# A minibinder on the sheet of a DUF4177 protein

The starting design was a 67-residue minibinder that laid one strand and one helix against a DUF4177 domain-containing protein from Bacteroidales.

Target sequence, possibly a single domain of the protein: MRKALFILLVTFSICCFSQGSKYVYARAQWGDKSTCLFYLNDQNPKAKYAEKKDYVLKNDKGEVMHFKHTMEFVNYLANQGWELMQVADISLINFDSETHFYFRKPQSEFTREELDKIIRKE

Starting binder sequence: DDDDDEYIIKIKLRIFPPDGPKIIDSDDNYTVELLGNGYLKIKRKNKLDKDEIYDIVFDVIRYLMSN

Computed backbone of the complex, before any changes:
């Protein structure tokens, strides 16, 4: 049955694509004093309760990082396996413009324990 | 469509600008429009705080970059 074979092939492709395309998404922006704010997990609803200092990018030793220009923190994140997806300049009527940098990283590059902390349902 | 409570956010996309102008609607309460010059415009009837705006922008960017 050619129609049954076609349906099976389409179903298989969808399943494989879904497994191979899952990502963690992140946003980076300038923080105070040459720091970078890094917001991991686009499902975190707690931004209104958190201070900017809680999102300052730190190295593997837990030390706050400082950058001379944008490309330094972009390159640092790229070397950590983050893919830069988009750069957006956001202009709000009552605020200065901000530049946000959007990254993604395959979920396969995280341990289960890391993913459990990052990803929430809904 | 009244303008008295309209809040407009313009976002310039710098990498691989999306295809030409079209309207993307991501919620009952706001309109998202891709402009043909690399701008994303979000229009909403009610004022949003900063964090809500950032969340909407992030969701839109993720949608655009996923498909």
């Amino acid at each position: 049955m050619r129609k049954a074979l076609f349906i099976l092939l389409v179903t298989f492709s969808i399943c494989c694509f879904s497994q191979g395309s899952k990502y963690v998404y992140a946003r980076a922006q300038w923080g105070d004093k040459s720091t970078c704010l890094f917001y991991l997990n686009d499902q975190n609803p707690k931004a209104k309760y958190a201070e900017k200092k809680d999102y300052v990018l730190k190295n593997d030793k837990g030390e706050v990082m400082h950058f001379k220009h944008t490309m330094e923190f972009v390159n640092y994140l790229a070397n950590q396996g983050w893919e830069l997806m988009q750069v957006a300049d956001i202009s709000l009527i009552n605020f200065d413009s901000e530049t946000h940098f959007y990254f993604r990283k395959p979920q396969s590059e995280f341990t289960r324990e890391e993913l459990d902390k990052i990803i929430r349902k809904e | 469509d009244d303008d008295d409570d309209e809040y407009i956010i313009k976002i310039k996309l710098r990498i691989f600008p999306p295809d030409g102008p079209k309207i993307i609607d991501s919620d009952d309460n706001y309109t998202v429009e891709l402009l043909g010059n690399g701008y994303l415009k979000i229009k909403r009837k009610n004022k949003l705080d900063k964090d809500e705006i950032y969340d909407i922008v992030f969701d839109v960017i993720r949608y655009l970059m996923s498909n």

Every structure and binding outcome described here came from computational prediction, not measurement.

The binder's strand paired with a target strand, Lys12 and Arg14 making backbone hydrogen bonds to target Asp89 and Val87. Binder Ile11, Leu13 and Ile15 packed along the stretch from target Leu84 to Ile90. The helix crossed the target's sheet, placing Tyr54 against target Glu98 and His100, and Phe58 among target Tyr25, Ala26, Arg27 and Tyr102.

In each step, a script made substitutions in the parent, the best binder so far. They were carried forward only if the variant ranked higher.

## The middle of the helix and the neighbouring strand

Step 1 was p.Lys47Asn + p.Tyr54Phe. Lys47 had only grazed target Asn94, while Tyr54 had hydrogen-bonded to target Glu98 as well as packing there. The predicted effect was neutral, and the parent stayed. Phe54 lost the hydrogen bond but lay against target Ile90, Glu98 and His100, suggesting that the ring mattered more than its hydroxyl.

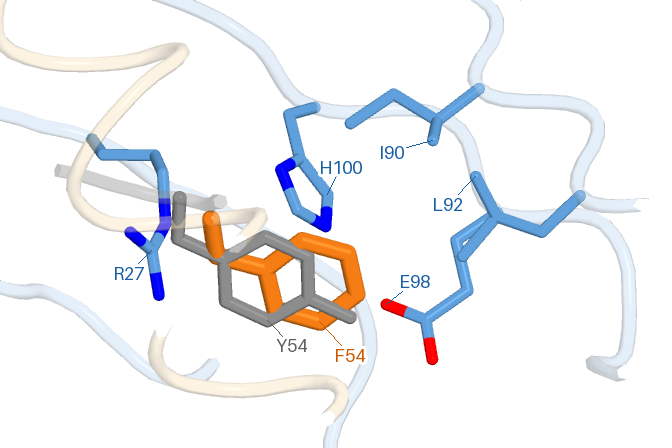
The p.Tyr54Phe site, with the old side chain in gray, the new one in orange, and target residues including Ile90, Glu98 and His100 in blue. Only one of the repeated predictions is pictured each time, with dashes for its possible hydrogen bonds; the text counts only contacts that most of the models share.

Step 2 combined p.Ile53Val + p.Phe58Leu. Ile53 had rested on target Leu92, and Phe58 on the patch around target Tyr25 and Tyr102. The variant ranked lower and could not be placed reliably on the target. Leucine may have covered that patch less well than a flat ring, although both side chains had shrunk.

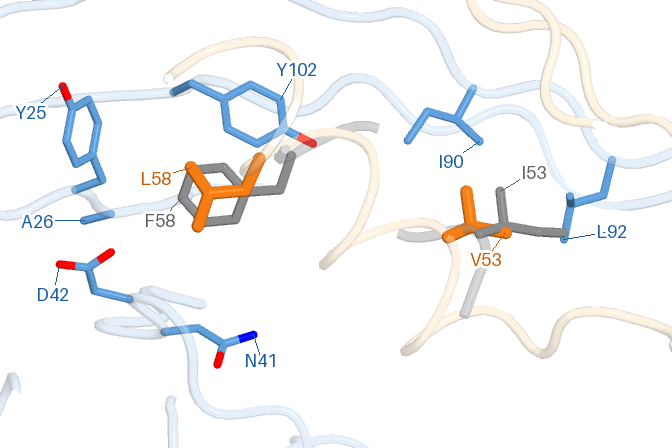
The p.Ile53Val + p.Phe58Leu sites with target Tyr25, Leu92 and Tyr102.

In step 3, p.Lys47Met + p.Phe58Tyr replaced the lysine near target Asn94 and the same ring beside target Tyr25. The predicted effect was negative. No dependable binding arrangement emerged, but one possible cost was burying a hydroxyl without a hydrogen-bond partner.

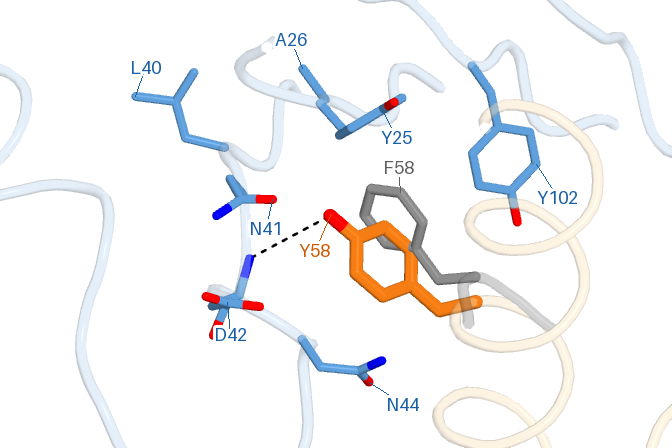
Substitution p.Phe58Tyr among target Tyr25, Leu40, Asn41 and Tyr102.

Step 4 introduced p.Leu13Tyr + p.Phe58Pro. Leu13 had lain over target Gln86 and Ala88, and Phe58 against target Tyr25 through Arg27 and Tyr102. This design ranked far lower, with its position unresolved. Proline removes a backbone hydrogen-bond donor and could have distorted the helix, while tyrosine may have crowded the paired strands.

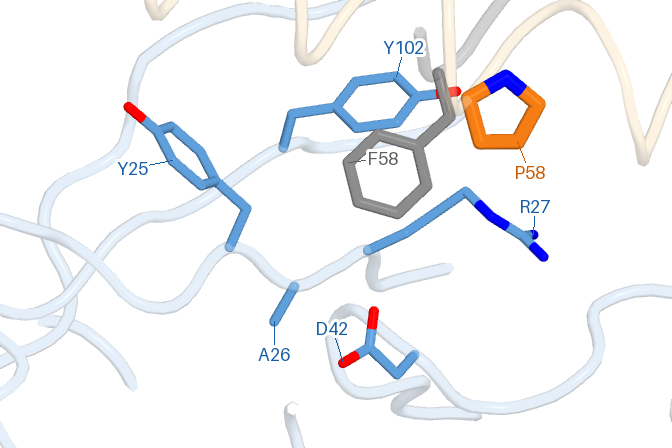
Substitution p.Phe58Pro beside target Tyr25, Ala26, Arg27 and Tyr102.

Step 5 made p.Lys10Asp + p.Leu13Arg. Lys10 had brushed target Asp89 and Ser91, and Leu13 had covered target Gln86 and Ala88. The variant was predicted to bind more weakly, and no convincing complex formed. Arginine may have put a charge where nonpolar packing was needed, and the aspartate may have repelled target Asp89.

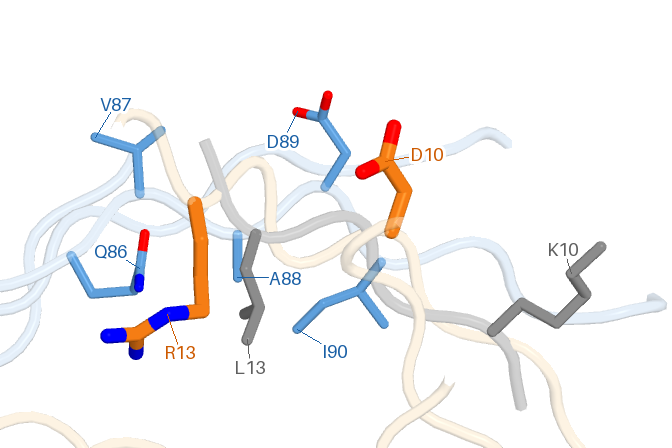
The p.Lys10Asp + p.Leu13Arg variant laid onto the parent's pose, near target Gln86, Ala88 and Asp89.

## The loop after the strand and the helix's C-terminal turns

Step 6 was p.Ile15Phe + p.Arg62Val. Ile15 had touched target Leu84, Gln86 and Val87, while Arg62 had leaned on target Tyr25 and formed a salt bridge with target Asp42. The variant ranked higher and became the parent.

In a shifted pose, Phe15 kept the old contacts, including a backbone hydrogen bond to target Gln86, and added target Met85. Val62 met target Tyr25 and Asn41, and Phe58 reached target Leu40. Broader packing plausibly outweighed the lost salt bridge, though neither substitution could be credited alone.

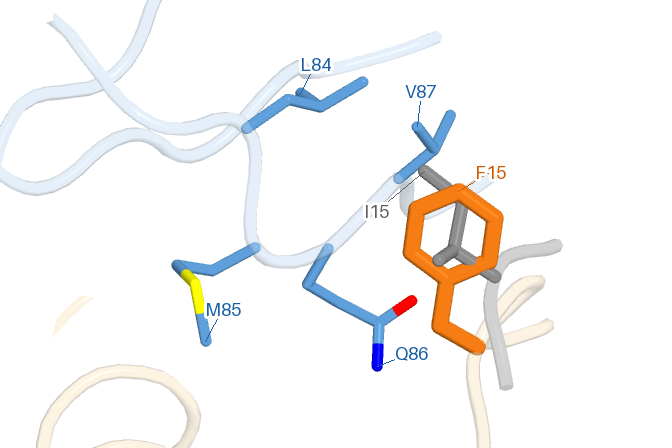
Substitution p.Ile15Phe alongside target Leu84, Met85, Gln86 and Val87.

Step 7 paired p.Ile61Tyr + p.Met65Phe. Ile61 had sat against target Gln86 and Tyr102. Met65 had contacted target Tyr25 and Met85, with a backbone hydrogen bond to target Arg104. The predicted effect was strongly negative, leaving no trustworthy placement. Two rings added one helical turn apart may have been too bulky to let the helix settle.

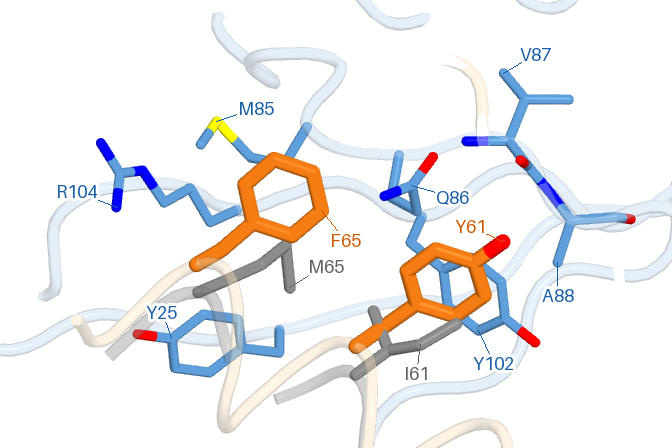
The p.Ile61Tyr + p.Met65Phe variant superimposed on the parent's pose, with target Tyr25, Met85, Gln86 and Tyr102.

Step 8, p.Ile53Val + p.Met65Tyr, changed the residue on target Leu92 and the methionine on target Tyr25 and Met85. This design was predicted to bind more tightly, and both substitutions were carried forward.

The binder shifted again. Tyr65 packed against target Met85 and Gln86, hydrogen-bonding to the backbone of the former and also to the latter. Val53 still touched target Leu92, and Val57 gained target Ile90. Tyrosine probably suited this partly polar site by offering both a ring and a hydroxyl. Since Val53 was acceptable here, Leu58 became the likelier culprit in step 2.

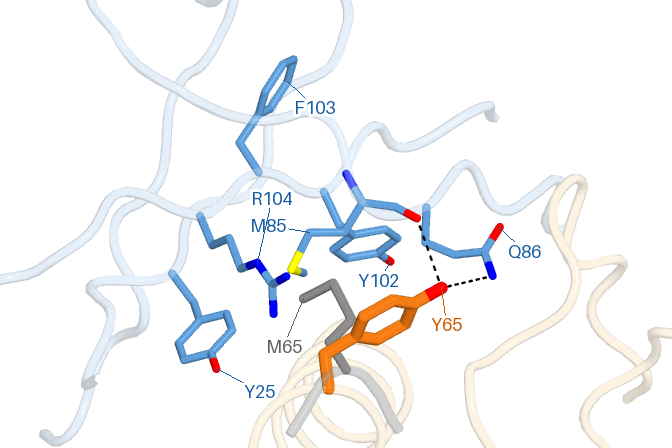
Substitution p.Met65Tyr with target Met85, Gln86 and Arg104.

## The strand pairing and the helix face

Step 9 brought p.Ile11Arg + p.Phe15Asn. Ile11 had covered target Ala88 and Ile90, and Phe15 had run along target Leu84 through Val87. The variant ranked far lower. Arg11 only skimmed target Asp89, Asn15 held no lasting contact, and Lys12 lost its backbone bond to target Asp89. The displaced binder gained bonds from Tyr54 and Asp55 to target Arg27, apparently too little compensation. Nonpolar side chains thus seemed to support the strand pairing.

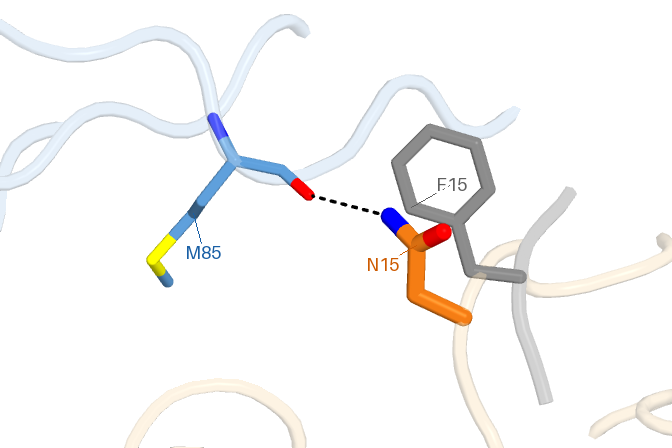
Substitution p.Phe15Asn near target Met85, with the parent laid onto the new pose.

In step 10, p.Phe15Val + p.Val62Lys replaced the ring along target Leu84 through Val87 and the valine on target Tyr25. Binding was predicted to be much weaker. Val15 scarcely reached target Gln86, although Lys62 still met target Tyr25. Among other rearrangements, Lys50 gained a salt bridge to target Glu98, while Tyr54, Val57 and Tyr65 each lost some packing. Valine was probably too short for position 15, but the lysine may have contributed.

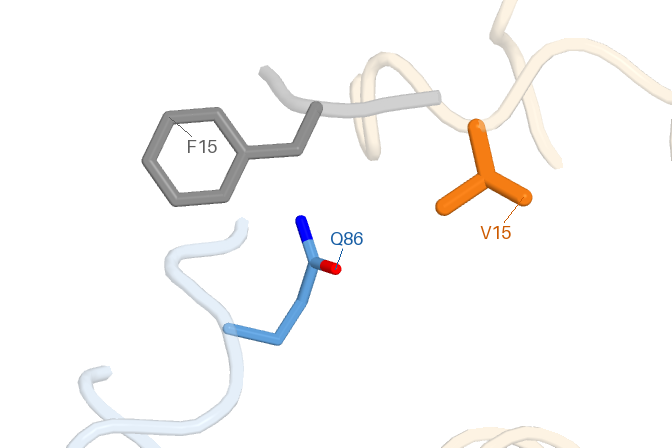
Substitution p.Phe15Val near target Gln86, with the parent superimposed on the new pose.

Step 11 was p.Ile11Val + p.Val62Ala. Ile11 had contacted target Ala88 and Ile90, and Val62 target Tyr25. The predicted effect was large and negative, and the binder's location became uncertain. Trimming both side chains may have left gaps under strand and helix at once.

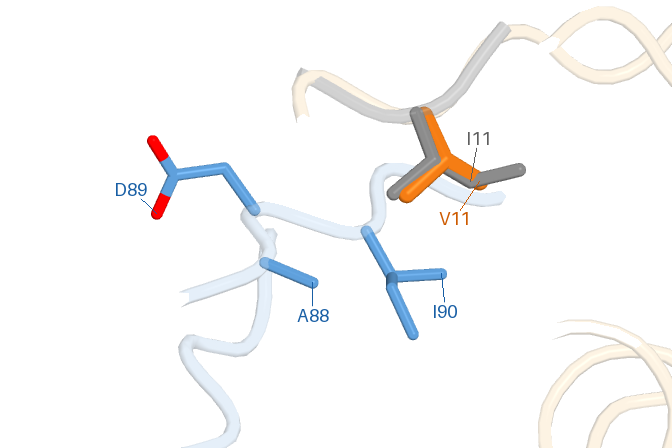
Substitution p.Ile11Val opposite target Ala88, Asp89 and Ile90.

Step 12, p.Ile11Leu + p.Ile61Thr, altered the same strand position and the isoleucine against target Gln86 and Tyr102. It ranked far below the parent and gave no reliable complex. Leucine branches differently from isoleucine and favors strands less, while threonine is smaller and more polar, so either could have spoiled the fit.

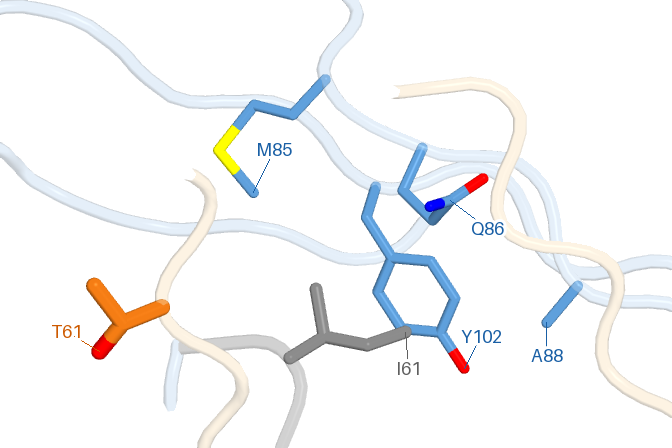
Substitution p.Ile61Thr laid onto the parent's pose, beside target Gln86 and Tyr102.

Step 13 joined p.Asp59Glu + p.Val62Ile. Asp59 had made glancing contact with target Asn41, and Val62 had rested on target Tyr25. The variant was predicted to bind much more weakly, with no well-defined placement. Each side chain grew by just one carbon, so space here may have been tight.

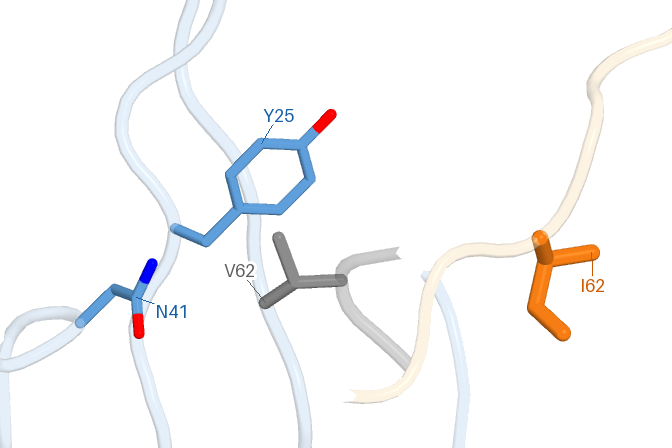
Substitution p.Val62Ile laid onto the parent's pose, with target Tyr25 and Asn41.

Step 14 made p.Ile11Val + p.Tyr65Phe. Ile11 had spanned target Ala88 and Ile90, and Tyr65 had hydrogen-bonded to target Met85 and Gln86. The design ranked far lower. In an altered pose, Val11 retained only target Ile90, and Phe65 only packing against target Met85. Phe15 also lost target Val87, and Phe58 lost target Arg27. The missing hydroxyl was a plausible cause, but Val11 had also featured in the large drop of step 11.

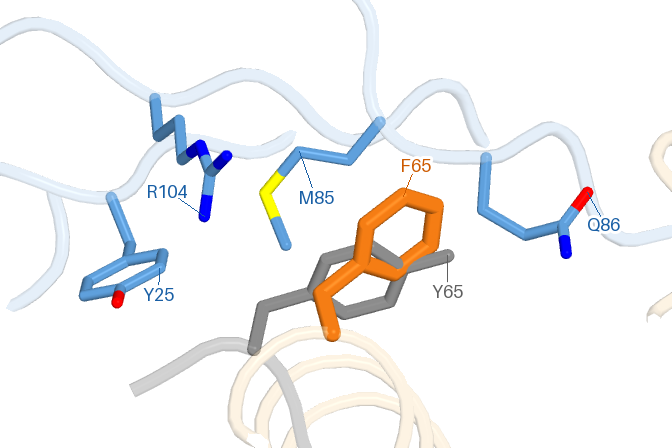
Substitution p.Tyr65Phe among target Tyr25, Met85, Gln86 and Arg104.

Step 15 was p.Val53Trp + p.Phe58Gln. Val53 had touched target Leu92, and Phe58 by now contacted target Tyr25, Ala26, Arg27, Leu40, Asn41 and Tyr102. The predicted effect was negative. Trp53 stayed on target Leu92, while Gln58 hydrogen-bonded to target Arg27 and Asn41 but packed only against target Tyr102. The new polar bonds apparently did not replace the ring's broad coverage, although tryptophan's share was unknown.

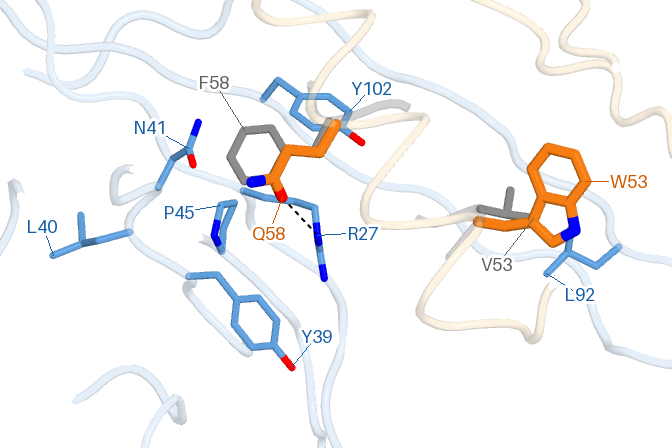
The p.Val53Trp + p.Phe58Gln sites with target Arg27, Asn41, Leu92 and Tyr102.

## Positions in and around the strand

Step 16 introduced p.Leu13Phe + p.Pro17Arg. Leu13 had sat over target Gln86 and Ala88, with Pro17 at the fringe of target Gln86. The variant ranked much lower and lacked a credible binding pose. The ring may have been too large for the site, or losing proline may have loosened the loop.

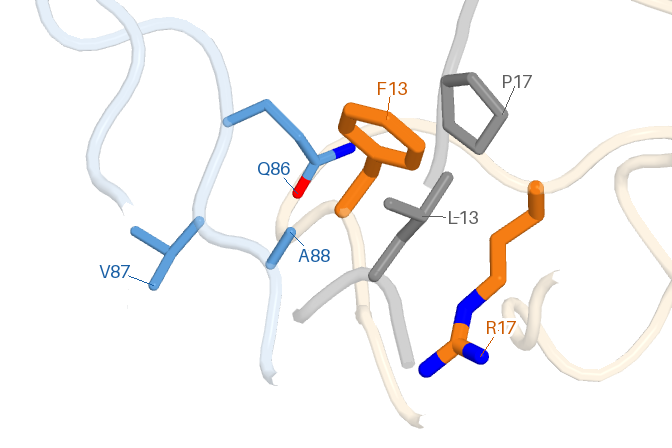
The p.Leu13Phe + p.Pro17Arg variant laid onto the parent's pose, along target Gln86, Val87 and Ala88.

In step 17, p.Ile9Val + p.Leu13Ala changed the isoleucine on target Leu92 and the leucine on target Gln86 and Ala88. Far weaker binding was predicted, and the complex was poorly defined. Both substitutions probably removed useful packing. Together with the larger replacements at position 13, this suggested a site matched to leucine's size.

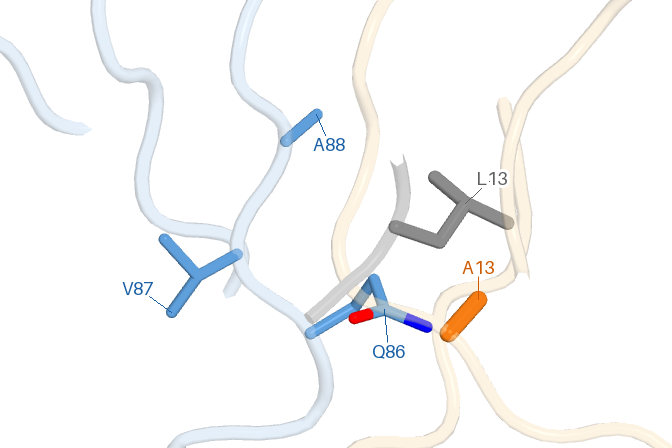
Substitution p.Leu13Ala superimposed on the parent's pose, near target Gln86, Val87 and Ala88.

Step 18 was p.Lys10Met + p.Val60Ala. Neither old residue had persistently touched the target in the parent. The predicted effect was positive, and the pair was kept. Neither new residue made steady contact either. Lys50 gained target Phe95, while Ile11 lost target Ala88 and Phe15 lost target Leu84. These contacts did not explain the improvement.

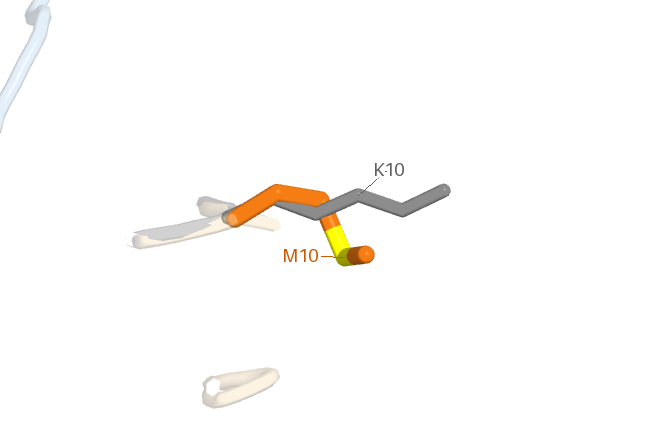
Substitution p.Lys10Met, with no target residue close enough to be drawn.

## The whole interface

The best design came from step 18 and carried p.Lys10Met + p.Ile15Phe + p.Ile53Val + p.Val60Ala + p.Arg62Val + p.Met65Tyr. It ranked far higher than the start, and its interface was predicted with confidence.

Final binder sequence: DDDDDEYIIMIKLRFFPPDGPKIIDSDDNYTVELLGNGYLKIKRKNKLDKDEVYDIVFDAIVYLYSN

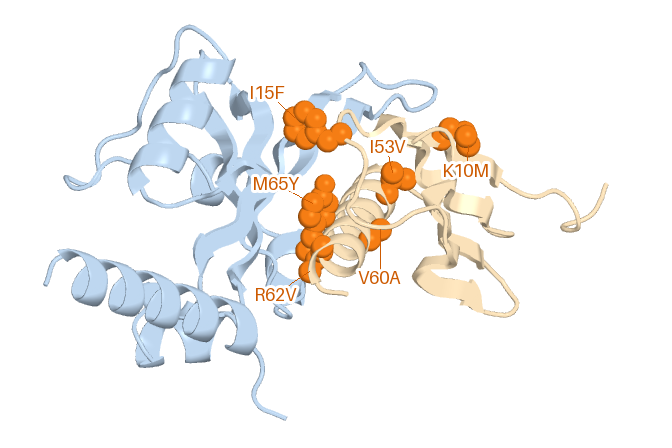
The final complex, with the target in pale blue, the binder in pale orange and side chains that differ from the start as orange spheres.

Because substitutions came in pairs, preferences at single positions remained inferences. Along target Met85 to Ile90, the predictions favored backbone pairing through binder Lys12 and Arg14, supported by nonpolar side chains: isoleucine at 11, leucine at 13 and phenylalanine at 15.

On the binder's helix, they favored phenylalanine at 58 against target Tyr25 and Tyr102, isoleucine at 61, a compact valine at 62, and tyrosine at 65 to hydrogen-bond with target Met85 and Gln86. Position 54 accepted either tyrosine or phenylalanine, and valine sufficed at 53.

The predictions disfavored designs that put charged or polar side chains at binder positions 11, 13, 15, 58 or 61, shortened those side chains, added rings at 13 or 61, or placed proline at 58. Even conservative exchanges at 11 and 62 accompanied large losses, so the favored binder matched the shape of the target's sheet as well as its nonpolar character.